Antibody swaps against a plasmid stabilization system protein

The target is a plasmid stabilization system protein from Planctomycetota, possibly a single domain of it.

Target sequence: MDERPFWFHPDASAEVLVAHDRYGEVTFKLAERFQDELERSRQTITRGPQVWPEYLYGTQRYLLKGFPYFIVYRAVPDRIEIIAVAHERQRPGYWADRTVS

Starting antibody Fv, with the heavy and light chains each numbered sequentially: VH: QVQLQESGPGLVKPSETLSLTCTVSGGSVSSISIIWGWIRQPPGKGLEWIGSIRGSGKTNYNPSLKSRVTISVDTSKNQFSLKMNSMTAADTAVYYCARQHLFWWLFPSPDSEPGKPYWGQGTLVTVSS VL: QSALTQPPSVSGAPGQRVAISCTGSSANSGSFFAVHWYQQLPRTAPKLLIYGADVRPSGVPDRFSGSQSGTSASLVITGLQPEDEADYFCQSTVFSNLPWVFGTGTKVTVL

A model of the two together, with the target as the first chain:
Amino acid sequence: MDERPFWFHPDASAEVLVAHDRYGEVTFKLAERFQDELERSRQTITRGPQVWPEYLYGTQRYLLKGFPYFIVYRAVPDRIEIIAVAHERQRPGYWADRTVS
Amino acid sequence: QVQLQESGPGLVKPSETLSLTCTVSGGSVSSISIIWGWIRQPPGKGLEWIGSIRGSGKTNYNPSLKSRVTISVDTSKNQFSLKMNSMTAADTAVYYCARQHLFWWLFPSPDSEPGKPYWGQGTLVTVSS
Amino acid sequence: QSALTQPPSVSGAPGQRVAISCTGSSANSGSFFAVHWYQQLPRTAPKLLIYGADVRPSGVPDRFSGSQSGTSASLVITGLQPEDEADYFCQSTVFSNLPWVFGTGTKVTVL
């Protein structure tokens, strides 16, 4: 069981908040569903971060169920870094500069 | 800055219903990313979560209290409330209302909202004949 | 059920170091585990002391520090002062819909 803490890149945090607010403009229930799926996804990644598909620049990706978003992350020795919460229509790798700490 | 203030009776008779209200200022009770909670602390004892409500109206309750507890929101007064029926002497405690951001872990510092947790001042409720 | 375990009390003389543990059970495993620490003076609301395991808010003295490894967190007070005599609680979330999971509380006594 992997118990490394999560770290969110500031731009990834902003992407979560923008998406959540936009779903809230549609309905409270849709924003709530997005939040619940993000939390479920975070927990699922924690259980086995190594099992999800490899992606660009040494990251892995995890698709949100029922939303056109995926989590871009990398597992480093002391934490799981969330690099982006990307909409599927965004240019692949637009977040690449976030992988340079 | 967000502030929370509990109000309600300080004395409740056994078997009667406790009704408490938390008034929110400096923020909206219907904010979609905020969870509002009720917590109690019997004198000299630890903190016990009672239940919570989200801006959507979705509630969650402590399983040990669930059968007696109702939490609701009044958006027109910017308040949320606790009702707990069938009160006994064991329910004597200080009752707190609280606010927490649902994504608090996204915020690396508590000095800038919105990740900062907030508590009311607390109100003592005594259950006595 | 979901409570986090803390020692019921710790004590120290002024100037000494005390440490308070906060440990999740196996029921808490499988989730991100980061705690807030609160100081509670008599008849007052809890005051945020440490945010997210190790972040000290502005206005909290630097003699307070936090750390975490796995499901175990620690609050350390160095240079213990008489005003540090209080109850200390950890708080964590297991899931977003259960954000108020409290430790059992620790009374710090200054001798």

All structures and binding outcomes here are computed, not measured.

Does the binder attach to the target better after heavy Lys58His, heavy Trp105Asp and light Ser31Leu?

Prediction: No, it attaches less well. In the starting design, heavy Lys58 forms a salt bridge with target Asp36, heavy Trp105 packs against target Phe8, and light Ser31 grazes target Gln43. The variant cannot be placed reliably. Losing a positive charge or an aromatic contact could each hurt, but the swaps cannot be judged separately. The starting design remains the running best.

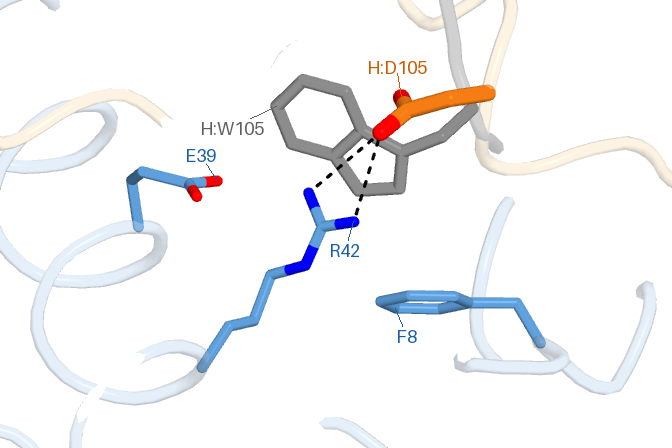
Heavy Trp105Asp near target Phe8, Glu39 and Arg42, with the old side chain gray, the new one orange and target residues blue. Throughout, dashed lines are the polar contacts of just the one model drawn; the text counts only contacts that most of the models share.

Is this binder improved by light Phe32Arg?

Prediction: It appears not; binding is about the same. Light Phe32, in CDR-L1, rests on target Pro5, Phe6 and Arg42. The variant adopts a different pose, where the arginine only brushes target Glu32, Asp36 and Glu39. Nearness to these acidic residues may offset the lost packing. The swap is not kept.

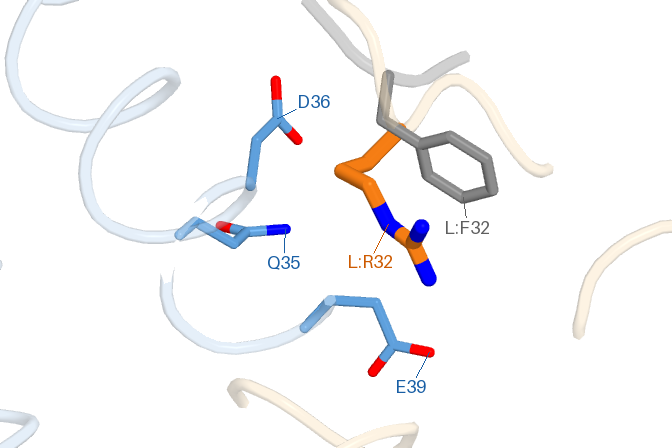
Light Phe32Arg with target Gln35, Asp36 and Glu39, the old binder laid onto the new pose.

Is the light Phe32Ile variant a gain, a loss or neutral for binding?

Prediction: Loss. The phenylalanine's packing on target Pro5, Phe6 and Arg42 gives way to an uncertain pose. Isoleucine is hydrophobic too, but perhaps fails because it offers neither the flat ring of phenylalanine nor the reach and charge of arginine. Light Phe32 stays.

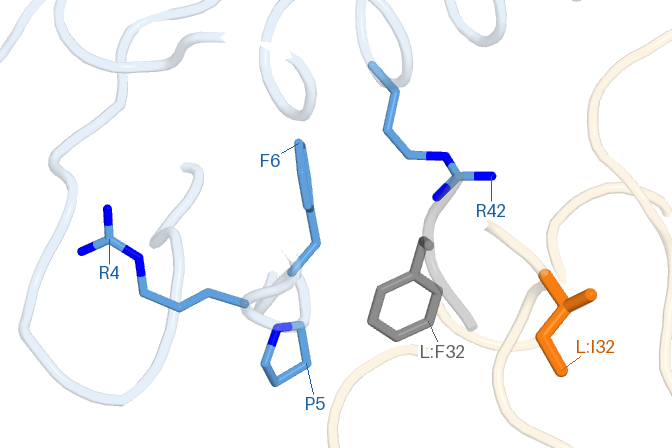
Light Phe32Ile with target Arg4, Pro5, Phe6 and Arg42, the variant laid onto the earlier pose.

Should I expect heavy Trp105Ser to leave binding intact, or change it?

Prediction: Change it, for the worse. Heavy Trp105, in CDR-H3, lies against target Phe8, and with serine there the binder has no dependable placement. Because this swap stands alone, it shows that the tryptophan matters, probably by covering hydrophobic surface that a small polar side chain cannot. The tryptophan is retained.

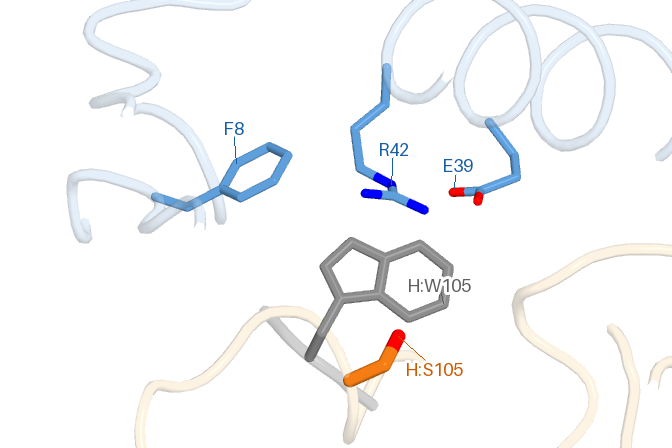
Heavy Trp105Ser near target Phe8, Glu39 and Arg42.

What do heavy Arg54Asn, heavy Phe103Ser and light Val94Ala together do to affinity?

Prediction: They lower it. Heavy Arg54, in CDR-H2, makes a salt bridge with target Glu32 and a hydrogen bond to target Gln35. Heavy Phe103, in CDR-H3, packs against target Val16, His20, Gln35 and Leu38, while light Val94 has no lasting contact. The variant's pose is unresolved. Removing the ring is a plausible cause, though this variant does not isolate it. The swaps are dropped.

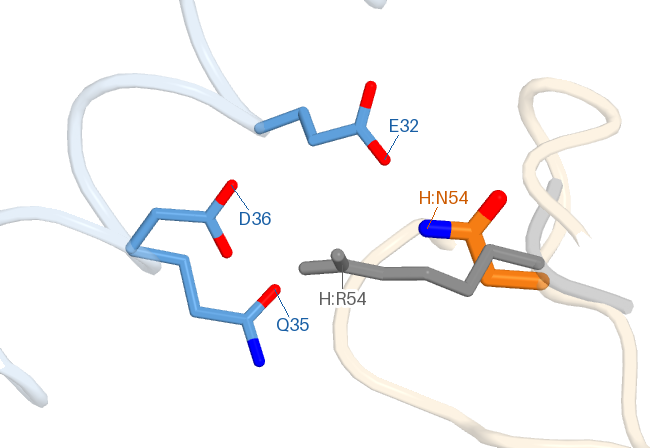
Heavy Arg54Asn with target Glu32, Gln35 and Asp36, the variant laid onto the earlier pose.

Could you say whether heavy Ser33Asp makes the binder attach better?

Prediction: No, it attaches less well. Heavy Ser33, in CDR-H1, only skims target His20, yet aspartate leaves the complex without a trustworthy pose. So faint a contact does not explain the loss; the loop may have trouble accommodating a larger or charged group. Serine stays.

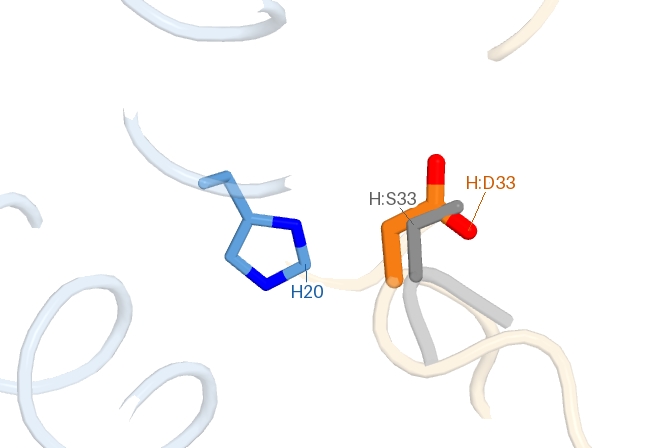
Heavy Ser33Asp beside target His20, the variant laid onto the earlier pose.

Is this binder improved by heavy Trp105Gln, light Ser31Gln and light Ser96Asn?

Prediction: It appears not; binding worsens. Heavy Trp105 covers target Phe8. Light Ser31 just reaches target Gln43, and light Ser96 lies at the edge of target Gln35, Asp36 and Glu39. No clear pose emerges after the swaps. The result fits the cost of removing the tryptophan alone, although the light swaps may contribute. The starting design is still the running best.

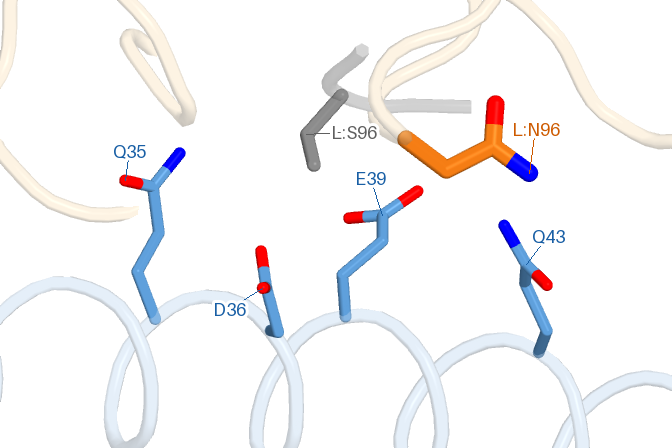
Light Ser96Asn with target Gln35, Asp36, Glu39 and Gln43, the variant laid onto the earlier pose.

Label the variant with heavy Arg54Tyr, light Phe32Arg and light Phe95Leu as gain, loss or neutral for binding.

Prediction: Gain. The pose shifts, and light Arg32 packs on target Glu3 and Thr46, away from the phenylalanine's place on target Pro5, Phe6 and Arg42. Heavy Tyr54 gives up the arginine's bonds to target Glu32 and Gln35 and has no steady partner. Light Leu95 loses the old ring's faint touch on target Glu39.

Elsewhere, heavy Lys58 takes over the salt bridge to target Glu32 and meets target Phe28, and heavy Trp105 gains target Leu38. Heavy Ile32 lets go of target Phe28, and heavy Phe107 of target Leu17. Light Phe32Arg was neutral alone, so the benefit may come from the rearrangement as a whole, and no single swap can be credited. All three enter the new running best.

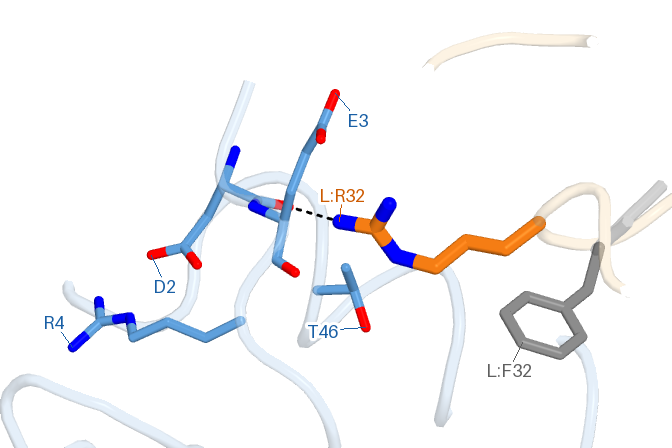
Light Phe32Arg with target Asp2, Glu3, Arg4 and Thr46, the old binder laid onto the new pose.

Should I expect heavy Leu106Ile to change binding, or leave it intact?

Prediction: Change it, greatly for the better. Both residues at this CDR-H3 position pack against target Phe8, Ser13, Val16 and Leu17 and make a backbone hydrogen bond to target Ser13. The only other difference is that heavy Trp105 stops packing on target Glu39, so the contacts do not account for the gain. Isoleucine branches closer to the backbone, which may steady the loop or fit this hydrophobic patch more snugly. The swap joins the running best.

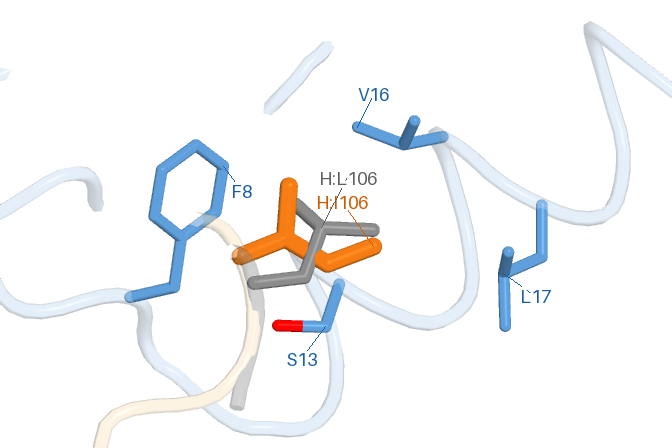
Heavy Leu106Ile among target Phe8, Ser13, Val16 and Leu17.

Tell me what heavy Ser33Leu, heavy Trp105Phe and light Arg32Phe do to affinity.

Prediction: They lower it sharply. In the running best, heavy Ser33 grazes target His20 and light Arg32 rests on target Thr46. Heavy Trp105 packs on target Phe8, Leu38 and Arg42 and hydrogen bonds to target Glu39. The variant has no convincing placement. Phenylalanine is aromatic, but it is smaller than tryptophan and lacks the ring NH that can donate a hydrogen bond. That may matter, as may either of the other swaps. None is kept.

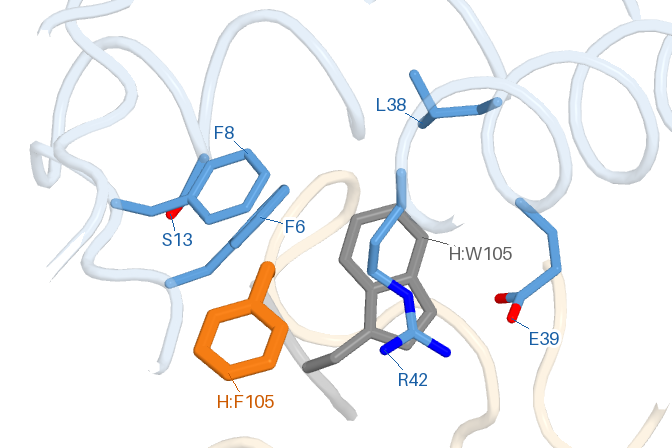
Heavy Trp105Phe with target Phe8, Leu38, Glu39 and Arg42, the variant laid onto the earlier pose.

After heavy Ile106Asp, does the binder attach better than before?

Prediction: No, it attaches far less well. Heavy Ile106 nestles among target Phe8, Ser13, Val16 and Leu17, whereas the aspartate variant cannot be positioned with confidence. Burying a charge on this largely nonpolar surface is probably costly, since it would shed water without gaining an opposite charge. Isoleucine stays.

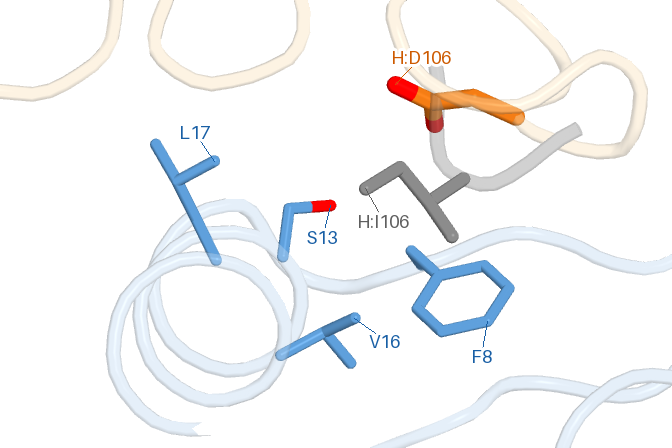
Heavy Ile106Asp among target Phe8, Ser13, Val16 and Leu17.

Is this binder improved by heavy Phe103Asn?

Prediction: It appears not; binding worsens greatly. The ring of heavy Phe103 spans target Val16, His20, Gln35 and Leu38, and with asparagine the pose becomes doubtful. A short polar side chain probably cannot fill the space between these helical residues, which also fits the earlier variant carrying serine here. The phenylalanine remains.

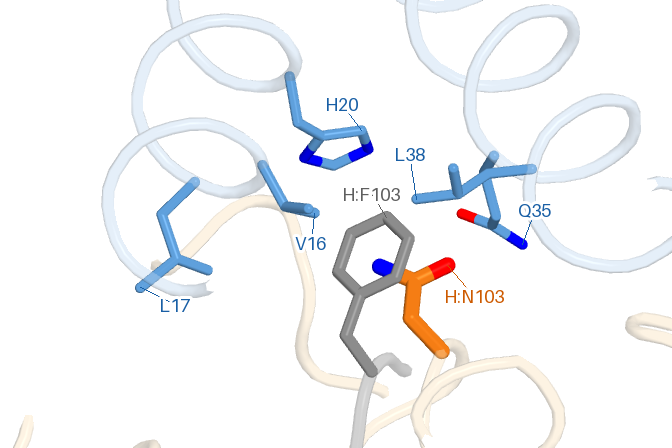
Heavy Phe103Asn with target Val16, Leu17, His20, Gln35 and Leu38, the variant laid onto the earlier pose.

Does heavy Pro108Tyr count as a gain, a loss or neutral for binding?

Prediction: Loss, and a large one. Heavy Pro108 packs against target Trp7, and so does the tyrosine, so the contacts leave the drop unexplained. Proline restricts the backbone and may hold CDR-H3 in shape for the nearby hydrophobic side chains. The running best keeps it.

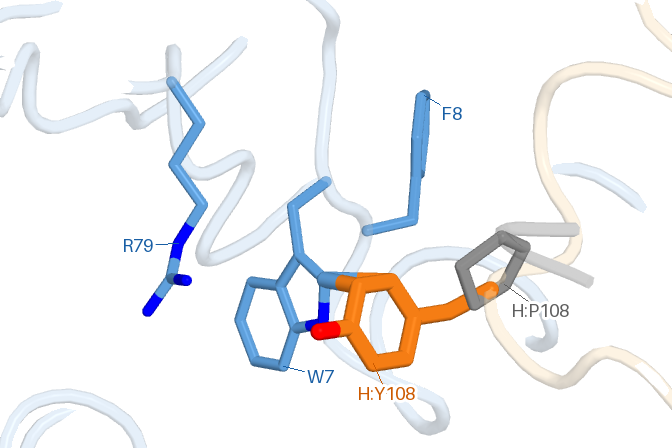
Heavy Pro108Tyr near target Trp7, Phe8 and Arg79.

Should I expect light Ala34Asp to leave binding as it is, or change it?

Prediction: Change it, for the better. Light Ala34, in CDR-L1, has no regular contact with the target, while the aspartate forms a salt bridge with target Arg42. Light Arg32 also gains a hydrogen bond to the backbone of target Glu3. The new charge probably helps because it meets a complementary partner without sacrificing an existing contact. This variant becomes the running best.

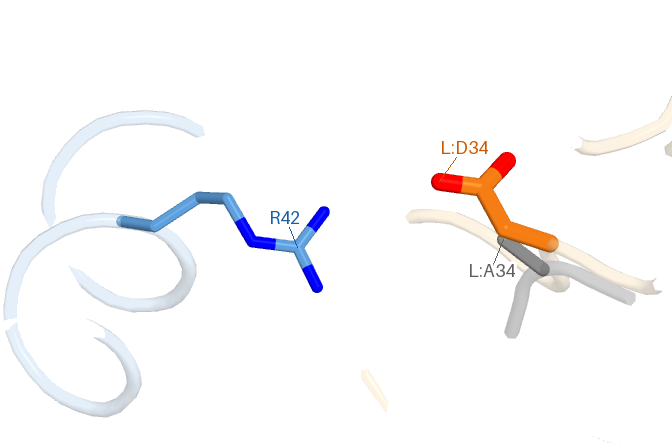
Light Ala34Asp beside target Arg42.

What does heavy Ile32Arg do to affinity for the target?

Prediction: It leaves it essentially unchanged. In the running best, heavy Ile32 of CDR-H1 packs on target His20 and Phe28. Arginine instead lies along target Asp21, Gly24 and Glu25, with a salt bridge to Asp21 and a hydrogen bond to the Gly24 backbone. Heavy Tyr54 and Lys58 pick up target Phe28. The new contacts seem only to repay the lost packing, and the swap is not adopted.

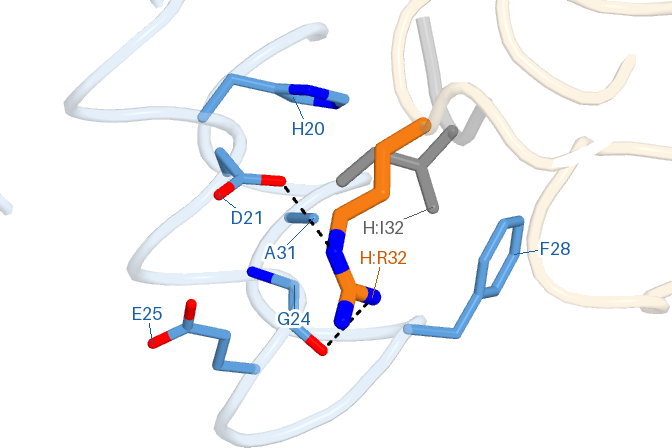
Heavy Ile32Arg with target His20, Asp21, Gly24, Glu25 and Phe28.

Could you say whether the binder attaches better with light Gly30Ala?

Prediction: No, about as before. Light Gly30, in CDR-L1, scarcely meets target Met1, and alanine packs against target Gln43 instead. A methyl group on a polar side chain probably buries too little surface to matter. Glycine stays.

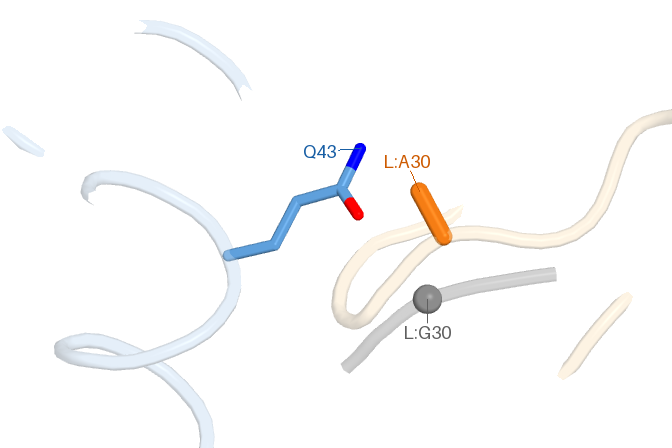
Light Gly30Ala beside target Gln43.

Is this binder improved by heavy Ser56Thr?

Prediction: It appears not; binding hardly changes. Serine and threonine at this CDR-H2 position both rest on target Phe28, which heavy Tyr54 and Lys58 also contact in the variant. The extra methyl group seems to be tolerated without adding anything useful. The swap is not carried forward.

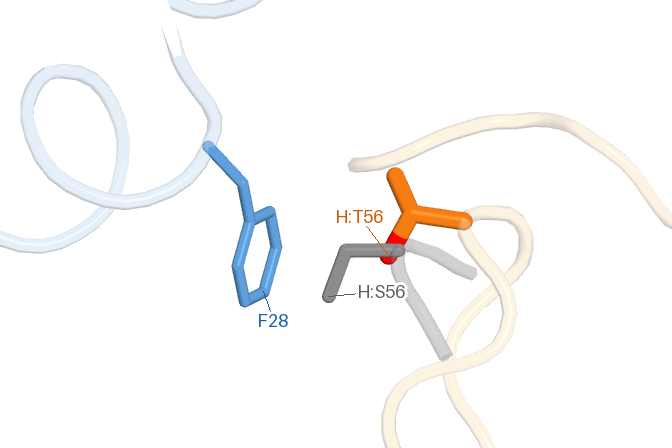
Heavy Ser56Thr beside target Phe28.

The overall best design carries heavy Arg54Tyr and Leu106Ile with light Phe32Arg, Ala34Asp and Phe95Leu. It is predicted to bind far better than the starting design, and its interface is modelled with confidence.

Final sequence: VH: QVQLQESGPGLVKPSETLSLTCTVSGGSVSSISIIWGWIRQPPGKGLEWIGSIYGSGKTNYNPSLKSRVTISVDTSKNQFSLKMNSMTAADTAVYYCARQHLFWWIFPSPDSEPGKPYWGQGTLVTVSS VL: QSALTQPPSVSGAPGQRVAISCTGSSANSGSRFDVHWYQQLPRTAPKLLIYGADVRPSGVPDRFSGSQSGTSASLVITGLQPEDEADYFCQSTVLSNLPWVFGTGTKVTVL

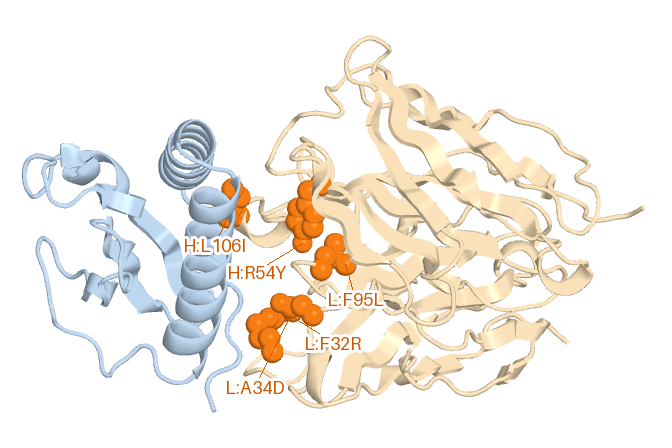
The whole final complex, with the target pale blue, the binder pale orange and side chains that differ from the start as orange spheres.

The predictions favor a hydrophobic CDR-H3 as the core of the interface. Heavy position 103 suits a large nonpolar ring against target Val16, His20, Gln35 and Leu38. Heavy 105 suits tryptophan, which covers target Phe8, Leu38 and Arg42 and hydrogen bonds to target Glu39. Heavy 106 prefers isoleucine to leucine against target Phe8, Ser13, Val16 and Leu17, and heavy 108 prefers proline to tyrosine beside target Trp7.

Around that core, the predictions favor an aspartate at light 34 paired with target Arg42. The best design also has heavy Lys58 bridging to target Glu32, light Arg32 reaching target Glu3, Pro5 and Thr46, and light Ser96 hydrogen bonding to target Gln35, though none is shown to help on its own. Heavy 32, heavy 56 and light 30 accept the alternatives tried without predicted benefit, so an added contact or salt bridge is no guarantee of a gain. The changes the predictions advise against are small polar or charged side chains at heavy 103, 105 and 106, tyrosine in place of heavy Pro108, aspartate at heavy 33 and isoleucine at light 32.